A tryptophan stands out on the helical surface of this target, an RNA polymerase sigma-70 factor of the ECF subfamily from Actinomycetes. Its partner here is a 93-residue minibinder. Every structure and binding outcome below is a computer prediction, with nothing measured in the laboratory.

Target sequence: MEQAKEASTWSGMDASDPVPDLRTVDGFTAWIEPHWAAMAYLAARSGDDRDDILQEALAAAWRKRGQFDSSRGTARNWLLAITADQRWKARRSAARLFTNRSPQQLVPLPTDVDRTAQLDMERSVCRLPSRQRLAVELHYYLDLPITDVAQVMRCAEGTVKSTLSDARARLRTLLGEDYL

Starting binder: LKKEKRKILRKRREEFFEKFDSQSSSLARKMLELFIKIRALRKDGKDDSPESAEKDEDLEKKLKALTRKMLSFFEDSFYQIIDEQYELILDLD

Predicted complex (target, then binder):
């Protein structure tokens, strides 16, 4: 699976085969490298703590590398699940520290909003509940099919479908208010 | 007609991620190698000397700078590509 875009078609989910020796630096690096962009994307979506999240995801992947089983899922889905877990942990820790604070204080409002207002959809996606946001990011931006999203999110495919439906409804409301 | 628009938008997304991989792969490799060396050394030497602690902190600072540089590839052009996807997201109702 480290060469998914070379060896197999996208709809074929089979983890095929030779996983490099993850006990070594070279093997682990070769294993991560094909999936790096997707991990970096999810981490970058975290805003101010994105570099910490990516580093913690790598630490968790390194620590847990002996638990990866290519017969149960792809390396990409496994690594994305670890990255999503680190995003969730970071959000949970921030919420504990700022539970009694105004949301405006927790979300930096760009004073240059006219310069960066190019992303009405981006702003609306960032306002989604965490599970809905993750589902949108995995399915629409990373182009994962529903079955892979379900593996990353550790839920049933029906749950992914309902989560995406709820996300789309909320996005229509958020964009309709801004668009007029 | 909608199938053609979706193919075009998917291709743009793929080209962006290929460009990101191409431009960041050297930095990503260096970052991963440094990260693993730091973590492997920490696990073996639980109780390091003060000089090793200073070197570890310096290496962690360098690792963070590399990570930040690599993540800076997600610029306004990437968010423009994402914004173009919104019609596909909303049209799937």
């Amino acid at each position: 699976m480290e060469q998914a875009k070379e060896a197999s078609t996208w709809s074929g989910m089979d983890a095929s085969d030779p996983v490099p020796d993850l006990r070594t630096v070279d093997g682990f690096t070769a294993w991560i490298e094909p999936h790096w962009a997707a991990m970096a994307y999810l981490a970058a979506r975290s805003g101010d703590d994105r570099d910490d999240i990516l580093q913690e995801a790598l630490a968790a992947a390194w620590r847990k590398r002996g638990q990866f089983d290519s017969s149960r899922g792809t390396a990409r889905n496994w690594l994305l699940a670890i990255t999503a877990d680190q995003r969730w942990k970071a959000r949970r820790s921030a919420a504990r520290l700022f539970t009694n604070r105004s949301p405006q204080q927790l979300v930096p409002l760009p004073t240059d909003v006219d310069r960066t207002a190019q992303l009405d959809m981006e702003r609306s996606v960032c306002r989604l509940p965490s599970r809905q946001r993750l589902a949108v990011e995995l399915h629409y931006y990373l182009d994962l099919p529903i079955t892979d999203v379900a593996q990353v999110m550790r839920c049933a495919e029906g749950t992914v479908k309902s989560t995406l439906s709820d996300a789309r409804a909320r996005l229509r409301t958020l964009l309709g208010e801004d668009y007029l | 007609l909608k199938k053609e628009k979706r193919k075009i938008l998917r291709k743009r997304r793929e080209e962006f991620f290929e460009k990101f991989d191409s431009q960041s792969s050297s930095l990503a490799r260096k970052m991963l190698e440094l990260f693993i060396k730091i973590r492997a050394l920490r696990k073996d030497g639980k109780d390091d000397s003060p000089e090793s602690a200073e070197k570890d902190e310096d290496l962690e600072k360098k690792l963070k700078a590399l990570t930040r540089k690599m993540l800076s590839f997600f610029e306004d052009s990437f968010y423009q590509i994402i914004d173009e996807q919104y019609e596909l997201i909303l049209d799937l109702d």

That tryptophan is the target's Trp36, and both binder helices meet it. The first helix also reaches the target's Trp62, the second passes its Asp51 and Gln55, and the binder's tail loop lies along its Tyr140 and Tyr141. Every swap changes a binder residue, and each mutant is built on and compared with the running best, initially the starting binder.

## Mutant 1

Q: Ile36→Phe would impair recognition of the target. True?

A: Not true; predicted recognition improves. On the first helix, both side chains touch the target's Val25, Phe28 and Trp62. The larger ring probably fills this aromatic patch more fully. Phe36 joins the running best.

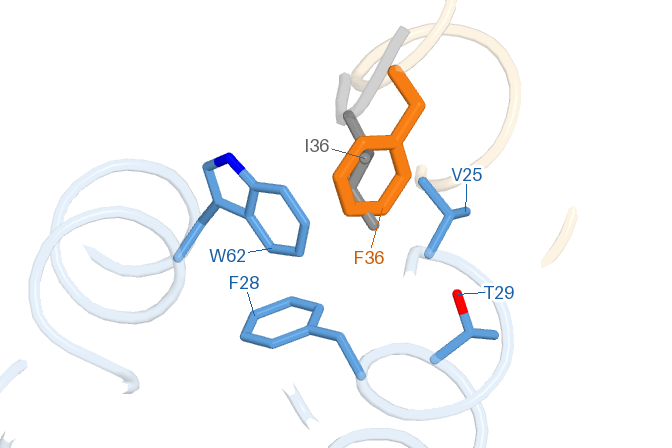
Ile36→Phe, with the old side chain gray, the new one orange, and target residues including Val25, Phe28 and Trp62 blue. The close-ups each come from a single predicted structure, whose polar contacts are dashed; the text goes by what most predictions agree on, which may be fewer bonds.

## Mutant 2

Q: Would Ile82→Tyr tighten or loosen the grip on the target?

A: Likely neither, by the prediction. On the second helix, tyrosine keeps isoleucine's contacts with the target's Glu122 and Tyr141 and adds a hydrogen bond to its Arg45. That bond may merely replace bonds to water. The running best stays.

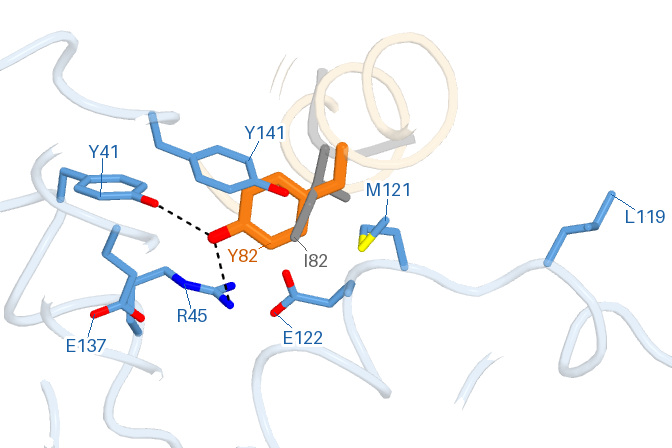
Ile82→Tyr beside target Arg45, Glu122 and Tyr141.

## Mutant 3

Q: Is the combination of Glu14→Gln, Ala28→Ile, Met70→Leu and Leu90→Ile predicted to strengthen or weaken binding?

A: Predicted to strengthen it greatly, so all four carry forward. Gln14 removes a negative charge near the target's Asp143, while Ile28 and Leu70 keep nonpolar contact with its Trp36. In the tail, Ile90 gives up a backbone hydrogen bond to target Arg172, keeps Leu171, and reaches Met121, Val136, Tyr140 and Tyr141 as the binder shifts. Less repulsion and better burial may both help, but no swap can be credited alone.

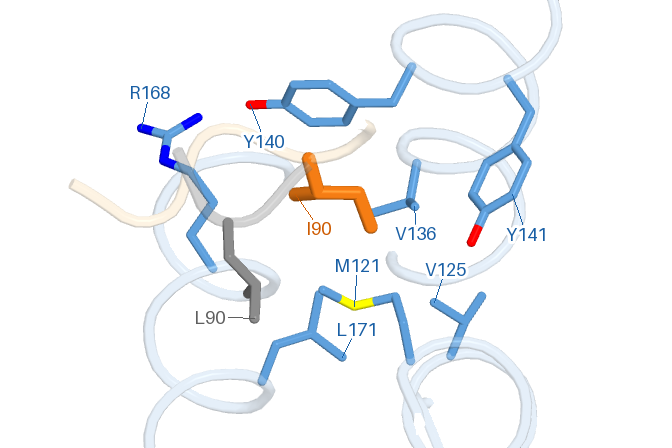
Leu90→Ile among target Met121, Val136, Tyr140, Tyr141 and Leu171, with the old binder overlaid on the new pose.

## Mutant 4

Q: Together, Met31→Asn, Leu32→Gln, Phe36→Val and Leu71→Glu would impair recognition. True?

A: True; predicted recognition suffers badly, and the binder can no longer be placed reliably. The old side chains cover nonpolar target residues including Trp36, Leu54, Leu58 and Trp62. Making three polar and shrinking the fourth probably undoes that core, and Glu71 may also repel target Asp51. None is kept.

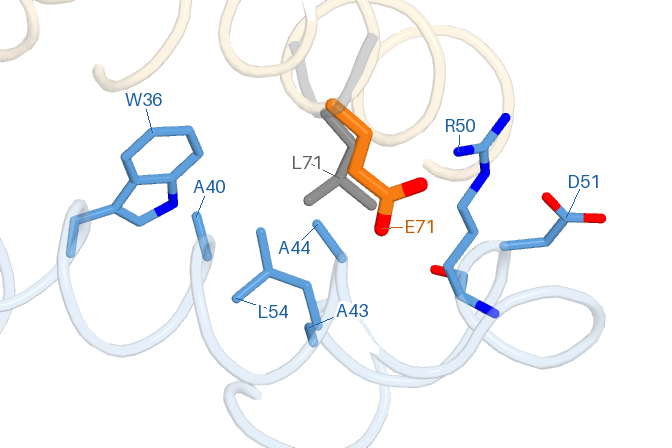
Leu71→Glu with target Ala40, Arg50, Asp51 and Leu54.

## Mutant 5

Q: Would Ile82→Leu tighten or loosen the grip?

A: Loosen it, in the prediction. Leucine still touches the target's Tyr141 and also meets its Glu122, so the contacts do not explain the loss. Ile82 stays.

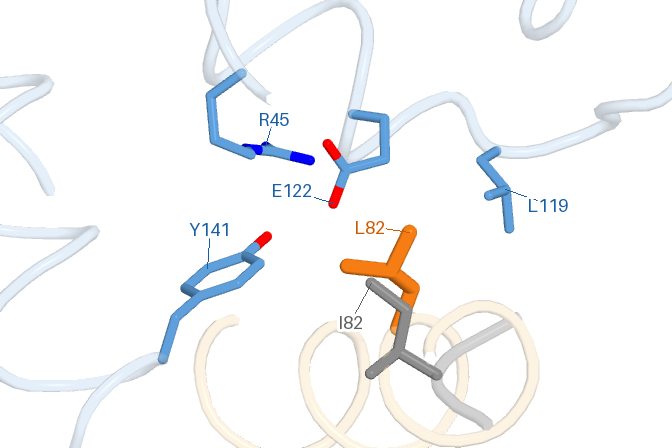
Ile82→Leu near target Glu122 and Tyr141.

## Mutant 6

Q: Is the Leu32→Val mutant predicted to strengthen or weaken binding?

A: Predicted to weaken it greatly. From the first helix, leucine spans the target's Thr29 and Leu58, whereas valine reaches only Thr29. Binder Lys64 also loses its salt bridge to target Asp51. Valine seems too short here, and it generally suits helices less well. Leu32 stays.

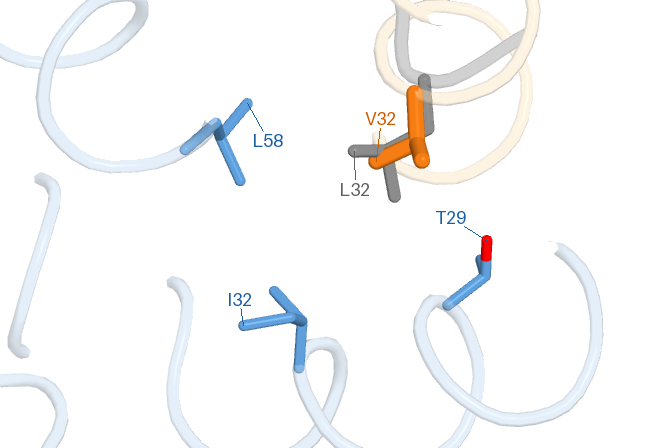
Leu32→Val facing target Thr29, Ile32 and Leu58.

## Mutant 7

Q: Leu63→Glu would impair recognition. True?

A: True; computed recognition falls sharply. Either side chain rests against the target's Gln55, but the neighboring binder Lys64 loses its salt bridge to target Asp51. A new negative charge is probably unwelcome near the target's acidic Asp51 and Asp52. The swap is dropped.

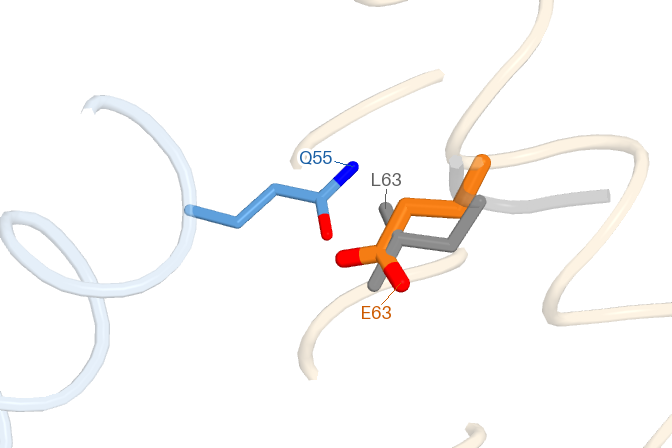
Leu63→Glu next to target Gln55.

## Mutant 8

Q: Would Phe78→Met tighten or loosen the grip?

A: The modelled grip loosens a great deal. On the second helix, phenylalanine bridges the target's Tyr41 and Tyr141, while methionine keeps only Tyr41. A flat, rigid ring appears to fit between the tyrosines better than a flexible chain. Phe78 remains.

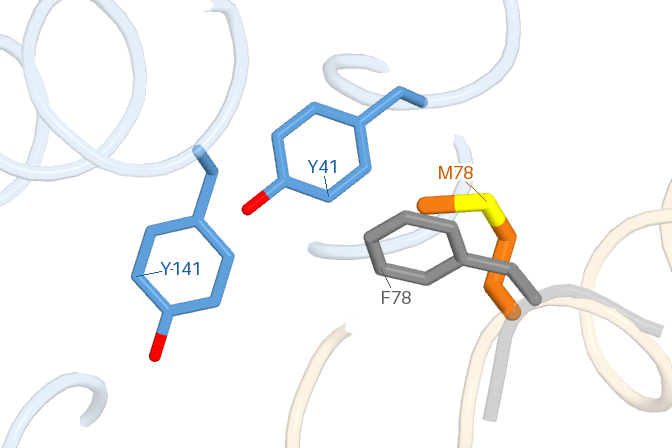
Phe78→Met with target Tyr41 and Tyr141.

## Mutant 9

Q: Is the Arg10→Phe mutant predicted to strengthen or weaken binding?

A: Predicted to weaken it. Early in the first helix, arginine forms a salt bridge with the target's Asp143. Phenylalanine touches the same residue but cannot pair with its charge, a likely reason for the loss. Arg10 stays.

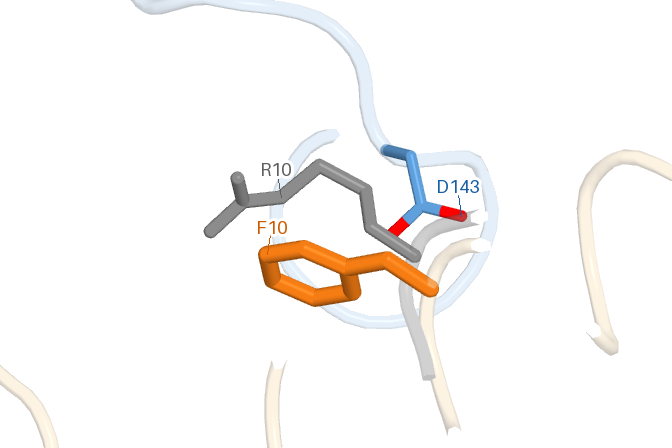
Arg10→Phe beside target Asp143.

## Mutant 10

Q: Asp21→Asn would impair recognition. True?

A: Not true; recognition is predicted to improve. This first-helix aspartate sits near the target's Glu33, which is also negative. Asparagine, similar in size but neutral, settles against target Pro34 and Ala37 and hydrogen-bonds to their backbone. Trading repulsion for bonding plausibly explains the gain. Asn21 joins the running best.

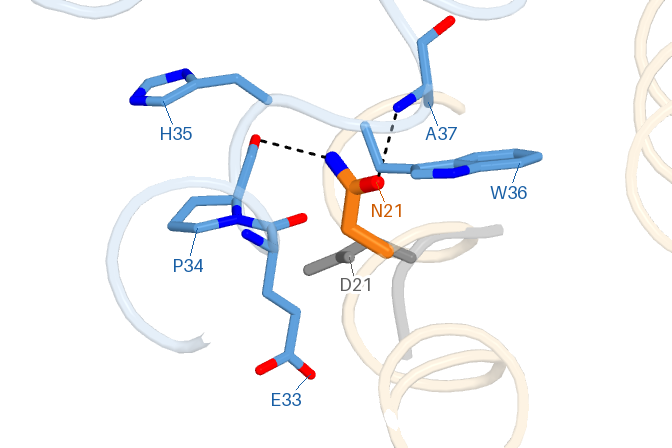
Asp21→Asn near target Glu33, Pro34 and Ala37.

## Mutant 11

Q: Would Leu32→Val, Phe35→Leu, Phe36→Leu and Ile82→Ala together tighten or loosen the grip?

A: They are expected to loosen it. Val32 exchanges the target's Thr29, Ile32 and Leu58 for its Phe28, and Leu36 retains only target Trp62. Leu35 keeps the old partners, while the backbone of Ala82 bonds to target Gln118. The binder shifts, perhaps because smaller side chains underfill the surface, though their effects cannot be separated. All are dropped.

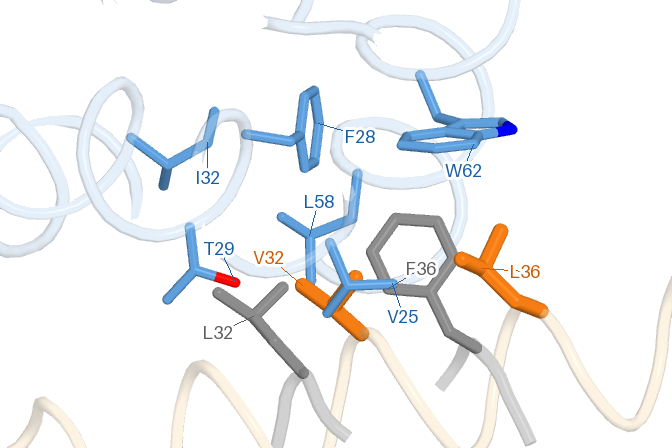
Leu32→Val and Phe36→Leu among target Phe28, Thr29, Leu58 and Trp62.

## Mutant 12

Q: Is the combination of Asp58→Lys, Lys64→Arg, Tyr79→Pro and Tyr86→Gly predicted to strengthen or weaken binding?

A: Predicted to weaken it. Binder position 58 has no lasting contact either way. Arg64 only grazes the target's Asp51 and Asp52, where lysine makes salt bridges. Pro79 loses target Gln118 and may distort the second helix, while Gly86 lets go of target Ala117, Gln118 and Met121. The binder moves, and any of these losses could contribute. The running best stands.

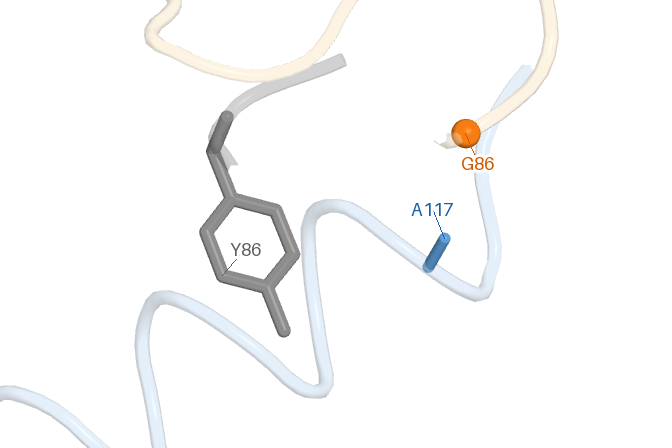
Tyr86→Gly near target Ala117, with the old binder overlaid on the new pose.

## Mutant 13

Q: Ala40→Asp would impair recognition. True?

A: Not true; predicted recognition stays about steady. Neither side chain at this first-helix position holds on to the target, which probably explains why the charge is tolerated. The swap is not adopted.

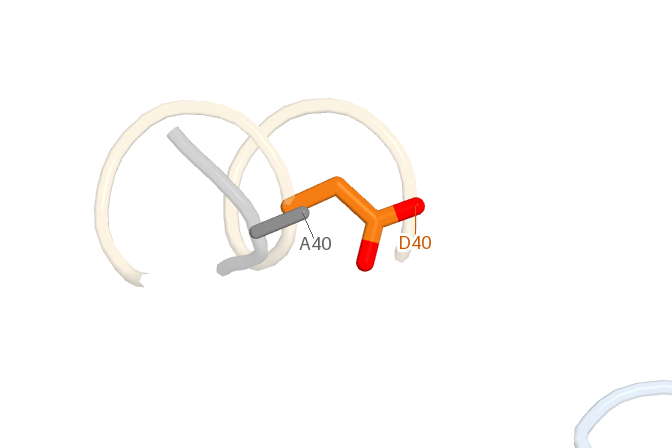
Ala40→Asp, with no target residue near enough to draw.

## Mutant 14

Q: Would Thr67→Tyr tighten or loosen the grip?

A: Loosen it severely, as modelled. On the second helix, threonine touches the target's Asp51 and hydrogen-bonds to its Gln55. Tyrosine reaches target Leu54 but forfeits that bond, and binder Phe17 and Asn21 lose contacts too. The bulky ring may disturb how the helices sit. Thr67 stays.

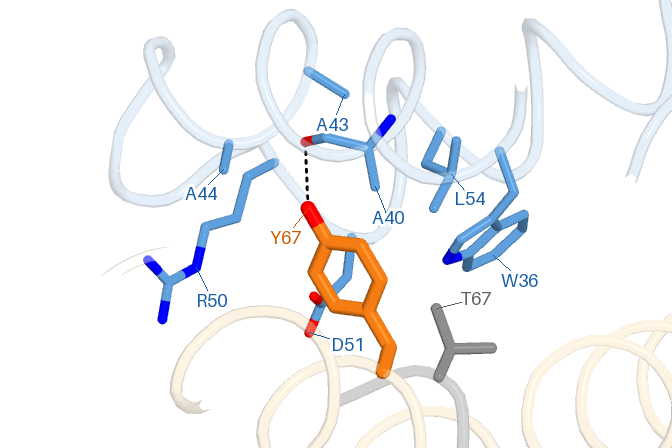
Thr67→Tyr among target Trp36, Asp51 and Leu54.

## Mutant 15

Q: Is the Leu92→Gln mutant predicted to strengthen or weaken binding?

A: Predicted to weaken it. This tail leucine lies against the target's Arg168, Leu171 and Arg172, and its backbone bonds to Arg172. Glutamine keeps only Arg168. A nonpolar side chain probably better suits Leu171 and the arginines' hydrocarbon stems. Leu92 remains.

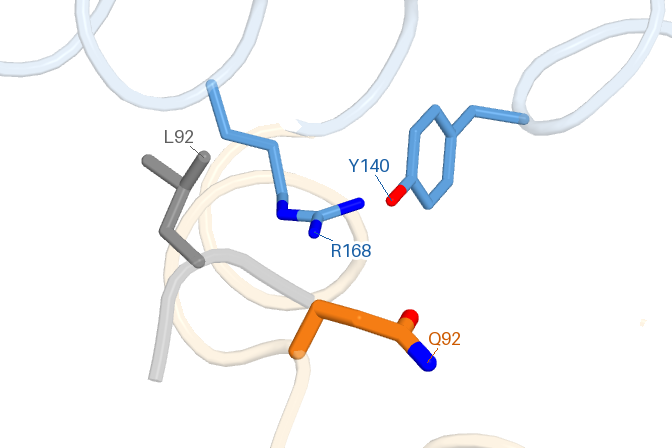
Leu92→Gln near target Tyr140 and Arg168, with the old binder overlaid on the new pose.

## Mutant 16

Q: Arg10→His would impair recognition. True?

A: True; predicted recognition declines. Both residues touch the target's Asp143, and histidine even hydrogen-bonds to it, but binder Phe78 loses target Tyr141. Like phenylalanine, a mostly neutral histidine may lack the charge and reach that suit this spot. Arginine is retained.

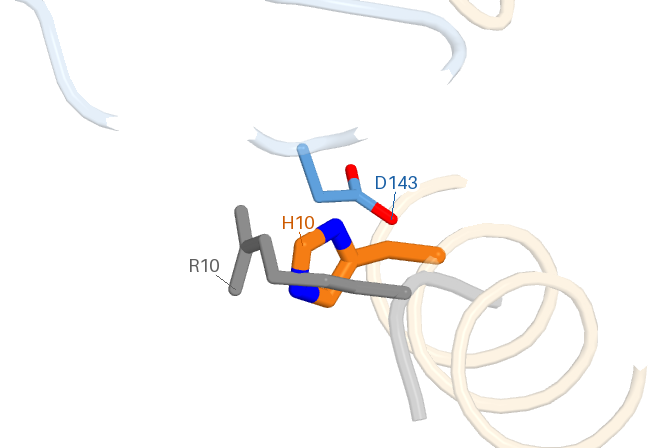
Arg10→His beside target Asp143.

## Mutant 17

Q: Would Ile82→Ala tighten or loosen the grip?

A: The computed grip loosens. Isoleucine only brushes the target's Gln118, Glu122 and Tyr141, and alanine just skims Gln118. However, binder Ile90 loses target Tyr140 and Tyr141, suggesting an indirect effect on the tail. Ile82 stays.

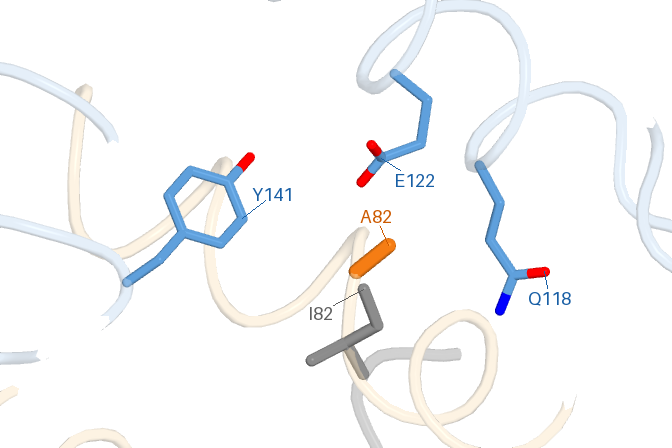
Ile82→Ala near target Gln118, Glu122 and Tyr141.

## The overall best

Mutant 10 is the best design, with a confidently modelled interface and far better predicted binding than the start. It carries Glu14→Gln, Asp21→Asn, Ala28→Ile, Ile36→Phe, Met70→Leu and Leu90→Ile.

Final binder: LKKEKRKILRKRRQEFFEKFNSQSSSLIRKMLELFFKIRALRKDGKDDSPESAEKDEDLEKKLKALTRKLLSFFEDSFYQIIDEQYELIIDLD

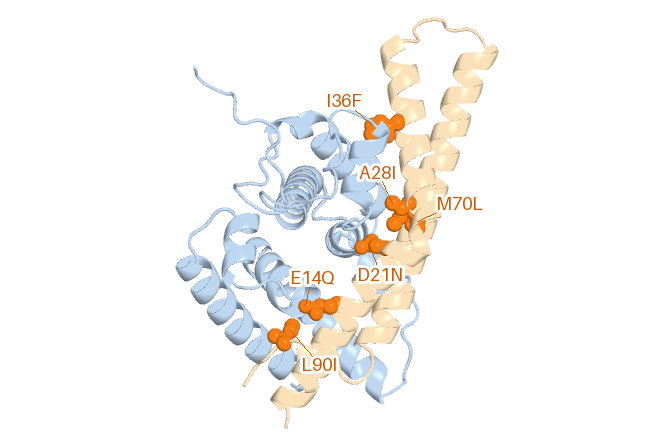
The final complex, with the target pale blue, the binder pale orange, and side chains that differ from the start as orange spheres.

## What this target wants

The predictions favor a well-filled nonpolar core: binder Phe36 against the target's Val25, Phe28 and Trp62, binder Leu32 reaching its Leu58, and binder Phe78 bridging its Tyr41 and Tyr141. The binder's Ile28, Met31, Leu70 and Leu71 surround target Trp36, though none is tested alone. In the tail, Leu92 is favored over glutamine, while support for Tyr86 and Ile90 comes from combined swaps. At binder position 82, isoleucine and tyrosine fare alike, and leucine and alanine fare worse.

Around that core, the predictions favor side chains that suit an acidic, polar surface: binder Arg10 by target Asp143, neutral Asn21 bonding to the target backbone near Glu33, and compact Thr67 bonding to target Gln55. They argue against negative charge at binder positions 21 and 63, a bulky ring at 67, and smaller or polar replacements in the core.